A glutamine on a strand, a polar side chain among leucines, marked this site on a nuclear transport factor 2 family protein from Leeia. The binder was a nanobody, numbered sequentially along its chain. All structures and binding effects were computed, and none was measured.

Target: MLDTAASPQDIEDAFYHALEHRDLSALTALWADDERAYCILPLGQRLNGLQEIMTGWELLFGQSPDLHIHLHQRTMVQDGQLAVHSVVQLVQVMSQGEQRHWITATNVFLHTERGWRLLAHHASPSVAEPDSSLVLH

Starting nanobody: QVQLQESGGGLVQAGGSLRLSCAVSGISIAIALAYWYRQAPGKQRELVAIIEFNGSTEYADSAKGRFTISRDNTKNTVYLQMDNLKPEDTAVYYCNAAFWIEQYWGQGTQVTVSS

Modelled complex:
């Protein structure tokens, strides 16, 4: 699955698939082994470097409810060894009835000797609608 | 079920010390942002201290130099050490944990500082 020909979008899709399935092994393979890597979770928790990133996701996977993630409004910019994507994530949390979170994210990819890999994931909750009881079509 | 239970409040004389504890169950605080807030009668709830995943801390001006937030990941507990207490520190103190996309609140513990 993760060959050197995989695009940034392929890596991004695999990232969200790993999150939904709580697949730590798959998630680990998607990150660049680069000291500059970081992950910022929706409520501001910052994980710096691969070790903190993987430890953090391991803890989250061990305690997260079942969830589904749908991506919207993906924009993509690529220049040289870097790609930057912007997405809107609809995160549906299934363990407490239907709870929905709109989370914006910027995902940064670096072209490594192993192909494209995540360098950064920065998520933030949407602040657009104070009455966030939106019903999706 | 996620629960946050504060303890360690009580009555103390000005200049004294208290250590508040926030025992967390149902989630690991190792990946959480943890906060202490307080609310005095008739006032808005105000932030007192923050501790981040990496151990970084920040304090409200009113708490700097007197209060210390810390955590013990093996006990899954967040602490607020309060030294040199003043009557204006009298409030209900609440802990809050932000875990991924959810926030959780405790029920609060009363701190009363007599002159």
């Amino acid at each position: 699955m993760l060959d050197t020909a995989a695009s940034p979008q392929d890596i991004e899709d695999a990232f969200y698939h790993a999150l939904e399935h709580r697949d730590l092994s798959a998630l680990t393979a998607l990150w660049a082994d680069d000291e500059r890597a970081y992950c910022i979770l929706p409520l501001g928790q910052r994980l710096n470097g691969l070790q903190e990133i993987m430890t953090g996701w391991e803890l989250l996977f061990g305690q997260s409810p079942d969830l589904h993630i749908h991506l919207h409004q993906r924009t993509m910019v690529q220049d040289g060894q870097l790609a930057v994507h912007s997405v809107v994530q609809l995160v549906q949390v299934m363990s407490q009835g239907e709870q929905r979170h709109w989370i914006t994210a910027t995902n940064v990819f670096l072209h490594t000797e192993r192909g494209w890999r995540l360098l950064a994931h920065h998520a933030s909750p949407s602040v657009a609608e104070p009455d966030s009881s939106l019903v999706l079509h | 079920q996620v629960q946050l239970q504060e303890s360690g409040g009580g009555l103390v004389q000005a200049g004294g010390s208290l250590r508040l504890s926030c025992a967390v169950s149902g989630i690991s605080i190792a990946i959480a942002l943890a906060y202490w807030y307080r609310q005095a009668p008739g006032k808005q709830r105000e932030l007192v201290a923050i501790i981040e995943f990496n151990g970084s801390t920040e304090y409200a001006d009113s708490a700097k130099g007197r209060f210390t937030i810390s955590r013990d990941n093996t006990k899954n507990t967040v602490y607020l050490q309060m030294d040199n207490l003043k009557p204006e520190d009298t409030a209900v103190y609440y802990c809050n944990a932000a875990f991924w996309i959810e926030q959780y609140w405790g029920q609060g513990t009363q701190v009363t500082v007599s002159s």

In the starting model, CDR1 lay against the target's leucine-rich helix and the strand bearing that glutamine, Gln45. CDR2 touched Leu47 and Glu52, while CDR3 reached Pro42, Leu67 and His101. Each variant was built on the incumbent, the best design so far.

## Variant 1

With leucine in place of both Ile31 and Phe53, and valine in place of Ala98, predicted binding suffered badly. Ile31 had rested on the target's Leu41, Gly56, Leu59 and Leu60, Phe53 on Leu47 and Glu52, and Ala98 on Leu43. No reliable pose emerged, suggesting that shape mattered beyond hydrophobicity.

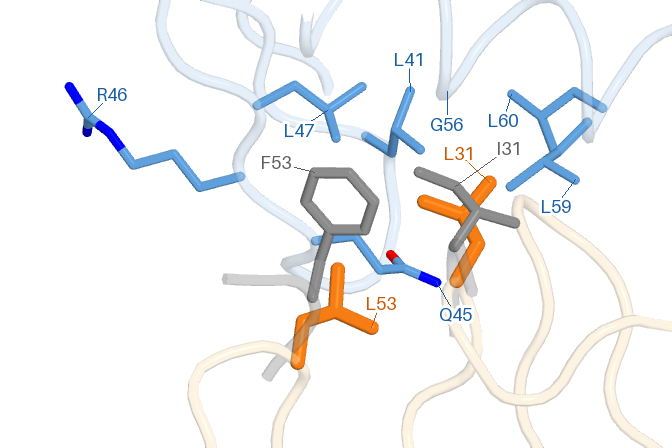
Leucines at 31 and 53 near the target's Leu47 and Leu60, with old side chains gray, new ones orange and target residues blue. Throughout, dashed lines are the polar contacts of just the one model drawn; the text follows the consensus of the predictions, so the two can differ.

## Variant 2

Methionine in place of Ile31 and valine in place of Trp100 made the modelled binder stick far less tightly. Its placement became uncertain. Trp100 had spanned the target's Leu41, Pro42, Leu60 and Leu67, a surface probably too broad for valine.

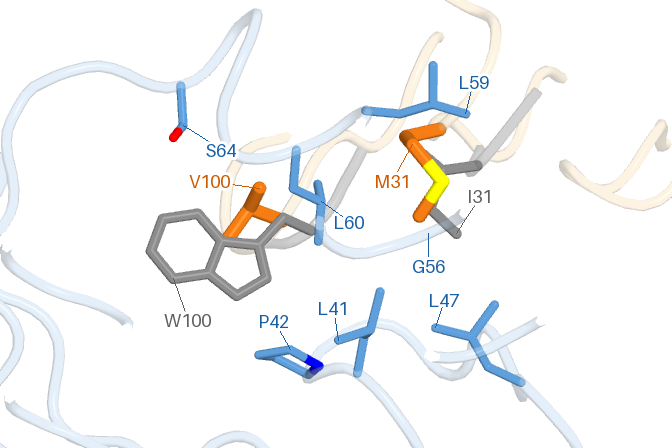
Met31 and Val100 near the target's Leu41, Pro42 and Leu60.

## Variant 3

The variant with tyrosine in place of both Ile101 and Glu102 was predicted to bind much less strongly than the incumbent. Ile101 had touched the target's Pro42 and His101, and Glu102 had hydrogen-bonded to that histidine. Adjacent rings may have crowded this spot, but no dependable pose showed it.

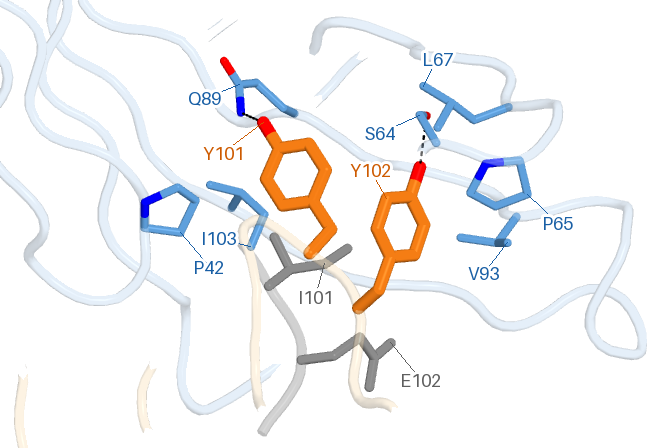
Tyr101 and Tyr102 near the target's Pro42, Leu67 and Val93.

## Variant 4

Arginine in place of the binder's Glu52 and serine in place of Asn54 gave a stronger predicted binder, which became the incumbent. Neither old residue had made steady contact, and the new ones only grazed the target's Gln45 and Glu52, respectively. Backbone hydrogen bonds shifted: Ala32 and Phe53 gained them to Gln45, while Ala98 lost its bond to Gln45 and Trp100 its bond to Leu43. Removing an acid near the target's Glu52 may have eased repulsion.

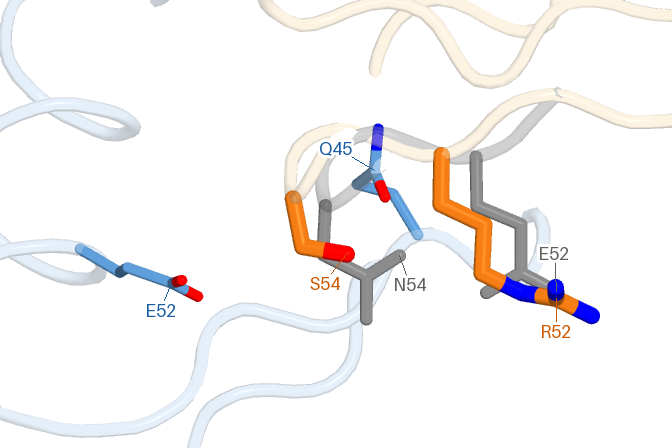
Arg52 and Ser54 near the target's Gln45 and Glu52.

## Variant 5

Aspartate in place of both Phe53 and Glu102, with threonine in place of Ile101, severely impaired computed binding. No trustworthy pose remained. Phe53 had covered the target's Gln45, Leu47, Glu52, Thr55 and Gly56, and Ile101 had reached Ile103. Smaller polar groups presumably surrendered that packing, and a shorter acid at 102 might have missed His101.

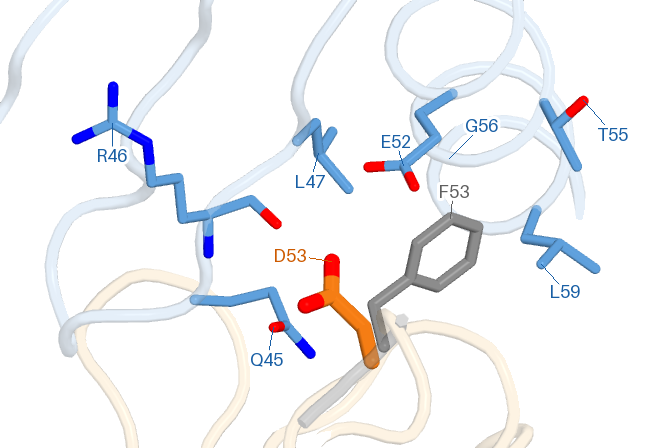
Asp53, laid onto the earlier design's pose, near the target's Leu47 and Glu52.

## Variant 6

With valine in place of Ile31, isoleucine in place of Ala98 and leucine in place of Phe99, expected binding fell sharply. The complex could not be placed reliably. Ile31 and Phe99 had both met the target's Leu60, so shrinking them perhaps left it poorly covered.

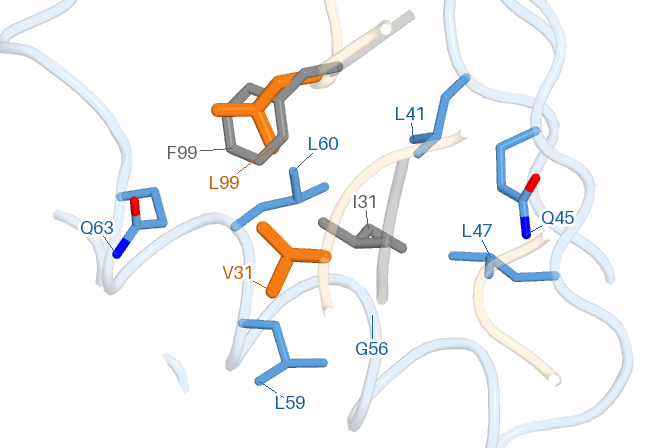
Val31 and Leu99 near the target's Leu60 and Gln63.

## Variant 7

Valine in place of Ile31 and leucine in place of Tyr35 greatly loosened the predicted hold, leaving no credible pose. Tyr35 had only brushed the target's Leu43, so the more extensively packed Ile31 was the likelier loss, though tyrosine might have supported the loops.

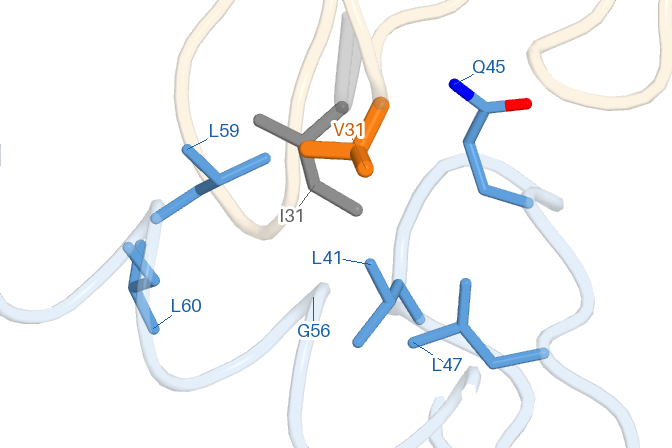
Val31 near the target's Leu47, Gly56 and Leu60.

## Variant 8

The variant with leucine in place of Trp100 and tyrosine in place of Ile101 appeared in modelling to bind far more weakly. Its position was unresolved. The indole had reached from the target's Pro42 to Trp57 and Leu67, and a neighbouring ring apparently could not compensate.

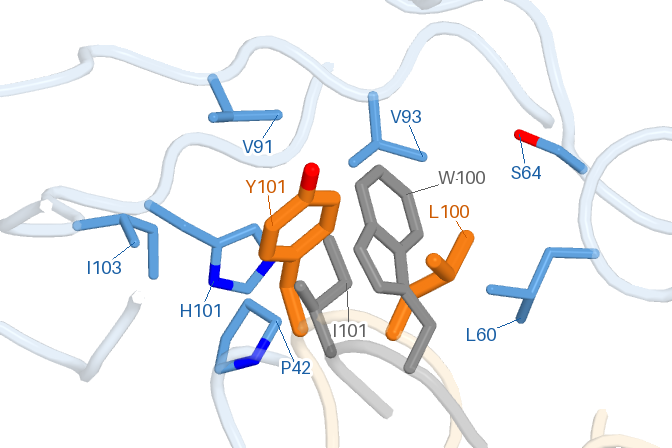
Leu100 and Tyr101 near the target's Pro42, Leu60 and His101.

## Variant 9

Arginine in place of Ser54 and isoleucine in place of Trp100 produced a much weaker predicted binder, with no settled pose. Ser54 had scarcely met the target's Glu52. Any attraction arginine offered there was probably outweighed by losing tryptophan's broad packing.

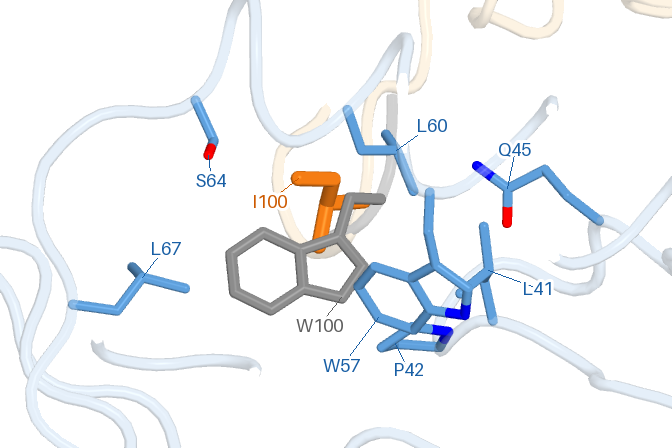
Ile100 near the target's Pro42, Trp57 and Leu67.

## Variant 10

When introduced together, threonine in place of Ser28 and proline in place of Phe53 heavily impaired modelled binding. Thr28 kept the backbone hydrogen bond to the target's Gln63 and added contact with Leu59. Proline, which lacks a backbone NH, retained only packing on Gln45, and both it and Ala32 lost their hydrogen bonds there. That pointed toward position 53.

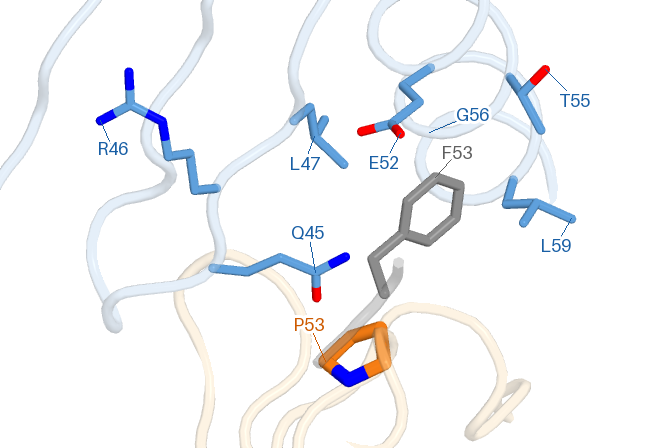
Pro53 near the target's Gln45, Leu47 and Glu52.

## Variant 11

With valine in place of Ile31 and isoleucine in place of Ala98, predicted binding suffered greatly. The pose was again indeterminate, so variant 6 had not needed its Phe99 mutation to fall. Lost reach toward the target's helix or crowding at Leu43 could have been responsible.

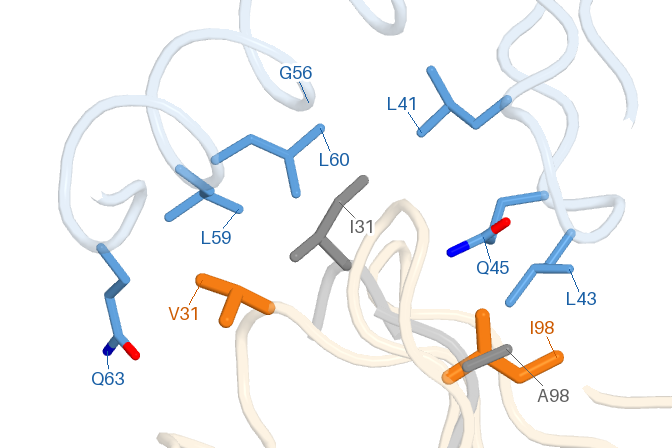
Val31 and Ile98 near the target's Leu43, Gly56 and Leu60.

## Variant 12

Histidine in place of Leu33 and valine in place of Glu102 made the computed grip far weaker. No convincing pose was found. Leu33 had lain against the target's Gly44 and Gln45, where a polar ring may have fitted poorly, and valine's side chain could not hydrogen-bond to His101.

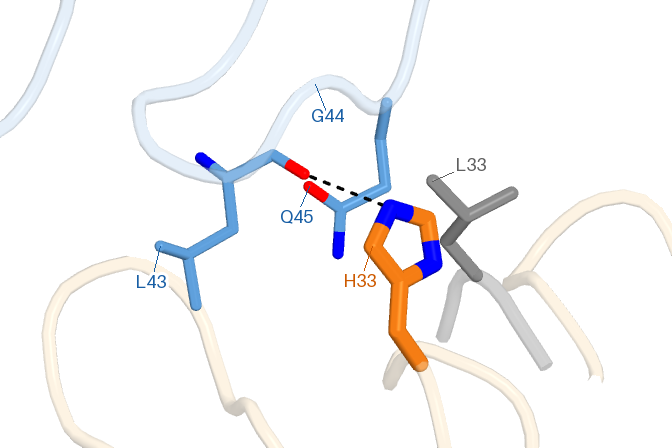
His33 near the target's Leu43, Gly44 and Gln45.

## Variant 13

The variant with glycine in place of Ser28, phenylalanine in place of Leu33 and lysine in place of Arg52 was predicted to bind less strongly than the incumbent. The pose shifted. Phe33 lay along the target's Gln45, Arg46 and Leu47, and Lys52 formed a salt bridge with Glu52 and a hydrogen bond to Arg46's backbone. However, Gly28 let go of Gln63, and Ile31 lost Gly56, Leu59 and its bond to Gln45, which seemingly cost more.

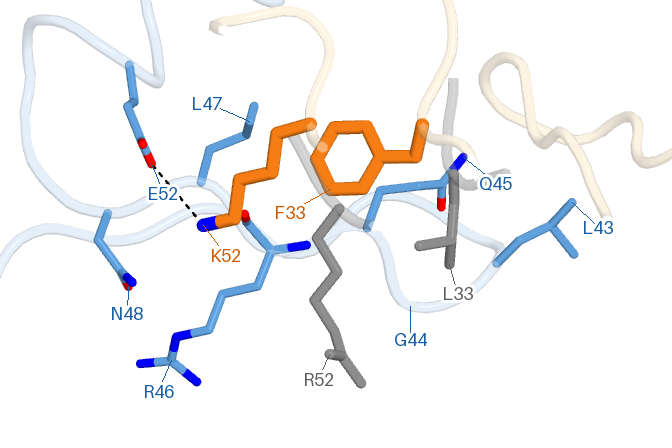
Phe33 and Lys52 near the target's Gln45, Arg46 and Glu52.

## Variant 14

Glutamine in place of Arg52, valine in place of Ala98 and tyrosine in place of Gln103 yielded a far weaker modelled binder, without a reliable pose. Of the old residues, only Ala98 had made substantial contact, with the target's Leu43. A branched side chain may not have fitted there.

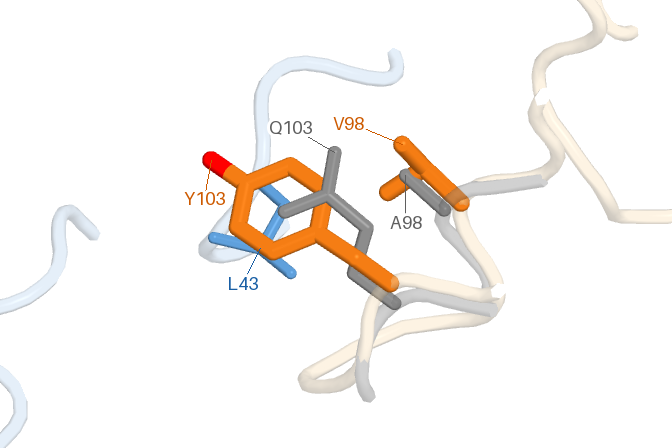
Val98 and Tyr103 near the target's Leu43.

## Variant 15

Serine in place of Ala32 and glutamate in place of Gln103 improved predicted binding, and both were carried forward. Position 32 kept its backbone hydrogen bond to the target's Gln45, and position 103 still just brushed Leu43. The contacts did not explain the gain.

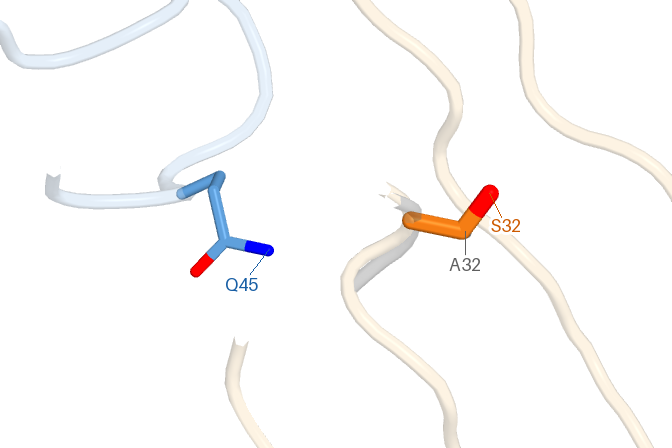
Ser32 near the target's Gln45.

## Variant 16

With aspartate in place of Phe53 and histidine in place of Ser54, expected binding dropped steeply. Asp53 hydrogen-bonded to the backbone of the target's Arg46 but gave up Leu47, Glu52, Thr55 and Gly56, while His54 made no lasting contact. A backbone bond to Gln45 passed from Ser32 to Ala98. Lost packing and repulsion from the target's Glu52 were plausible causes.

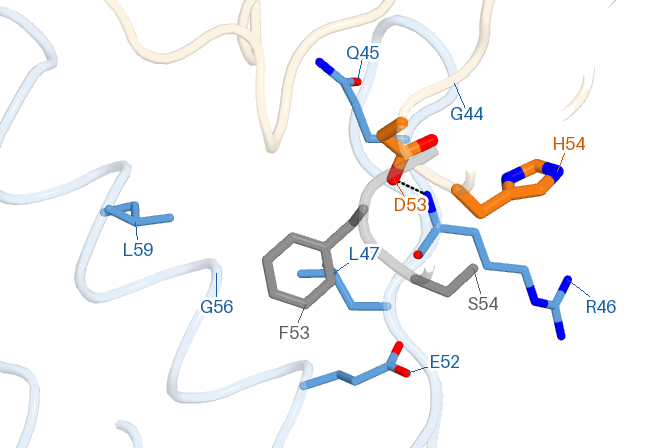
Asp53 and His54 near the target's Arg46, Leu47 and Glu52.

## Variant 17

Arginine in place of Gly26, phenylalanine in place of Ile31 and serine in place of Leu33 made the binder stick much less tightly in the prediction. Position 26 still only skimmed the target's Gln63. Phe31 kept the leucine contacts and added Leu41, but Ser33 lost Gly44 and Gln45. The backbone bonds from positions 31, 32 and 53 to Gln45 all vanished, suggesting that the loops had been unseated.

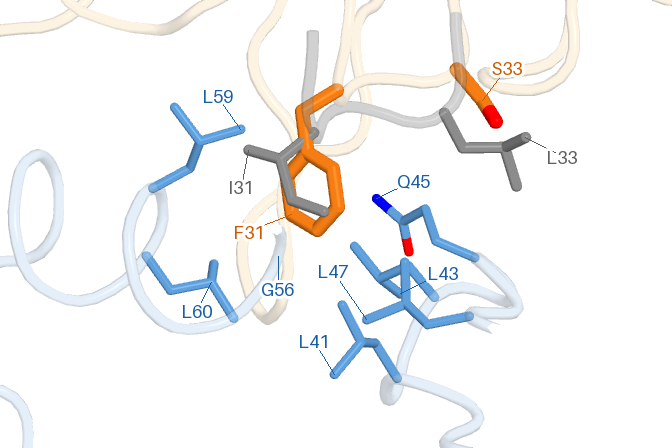
Phe31 and Ser33 near the target's Gln45, Leu47 and Leu60.

## Variant 18

The variant with arginine in place of Ala30, tryptophan in place of Phe99 and phenylalanine in place of Ile101 was predicted to bind more strongly and became the incumbent. Arg30 settled on the target's Leu59, which alanine had only grazed. Trp99 kept Leu60 and traded Gln63 for Ser64. Phe101 exchanged Pro42 and Val91 for Leu67 and Val93, retaining His101 and Ile103. Larger side chains probably covered more nonpolar surface, though their contributions were not separated.

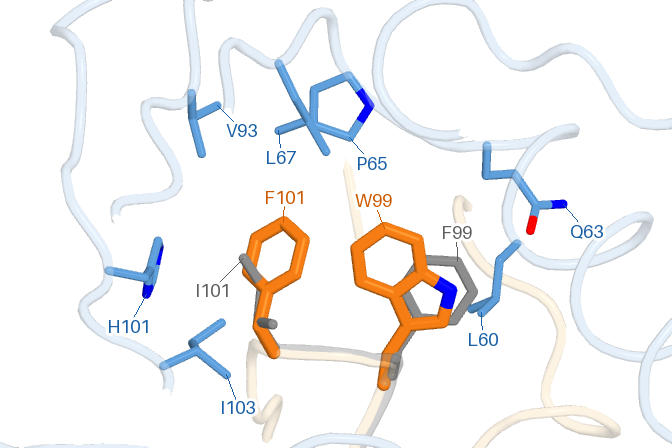
Trp99 and Phe101 near the target's Leu60, Leu67 and Val93.

## What the target wanted

Variant 18 was the best overall, combining the mutations of variants 4, 15 and 18. Its modelled interface was well defined, and its predicted binding far exceeded the starting nanobody's.

Final nanobody: QVQLQESGGGLVQAGGSLRLSCAVSGISIRISLAYWYRQAPGKQRELVAIIRFSGSTEYADSAKGRFTISRDNTKNTVYLQMDNLKPEDTAVYYCNAAWWFEEYWGQGTQVTVSS

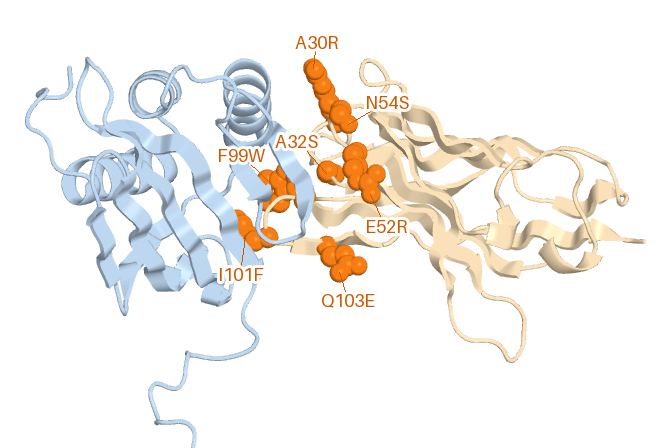
The final complex, with the target pale blue, the binder pale orange and side chains differing from the start as orange spheres.

The predictions favored a hydrophobic core on the binder: Ile31 against the target's helical leucines, Phe53 across Leu47 and the helix, and Trp100 between Pro42, Trp57, Leu60 and Leu67. Around it they favored aromatic rings at 99 and 101, leucine at 33 and a small alanine at 98. Backbone hydrogen bonds from positions 31, 32 and 53 held the target's Gln45, and Ser28 held Gln63. Arg30, Ser32, Arg52, Ser54 and Glu103 accompanied gains, and Glu102 stayed beside the target's His101.

Since mutations always came in groups, the warnings remained inferences. The predictions disfavored replacing Ile31, even conservatively, shrinking Trp100, putting aspartate or proline at 53, branching at 98, and polar residues at 33. Tyrosine at 101 appeared only in variants predicted to be weaker. New polar contacts did not pay when established packing was lost.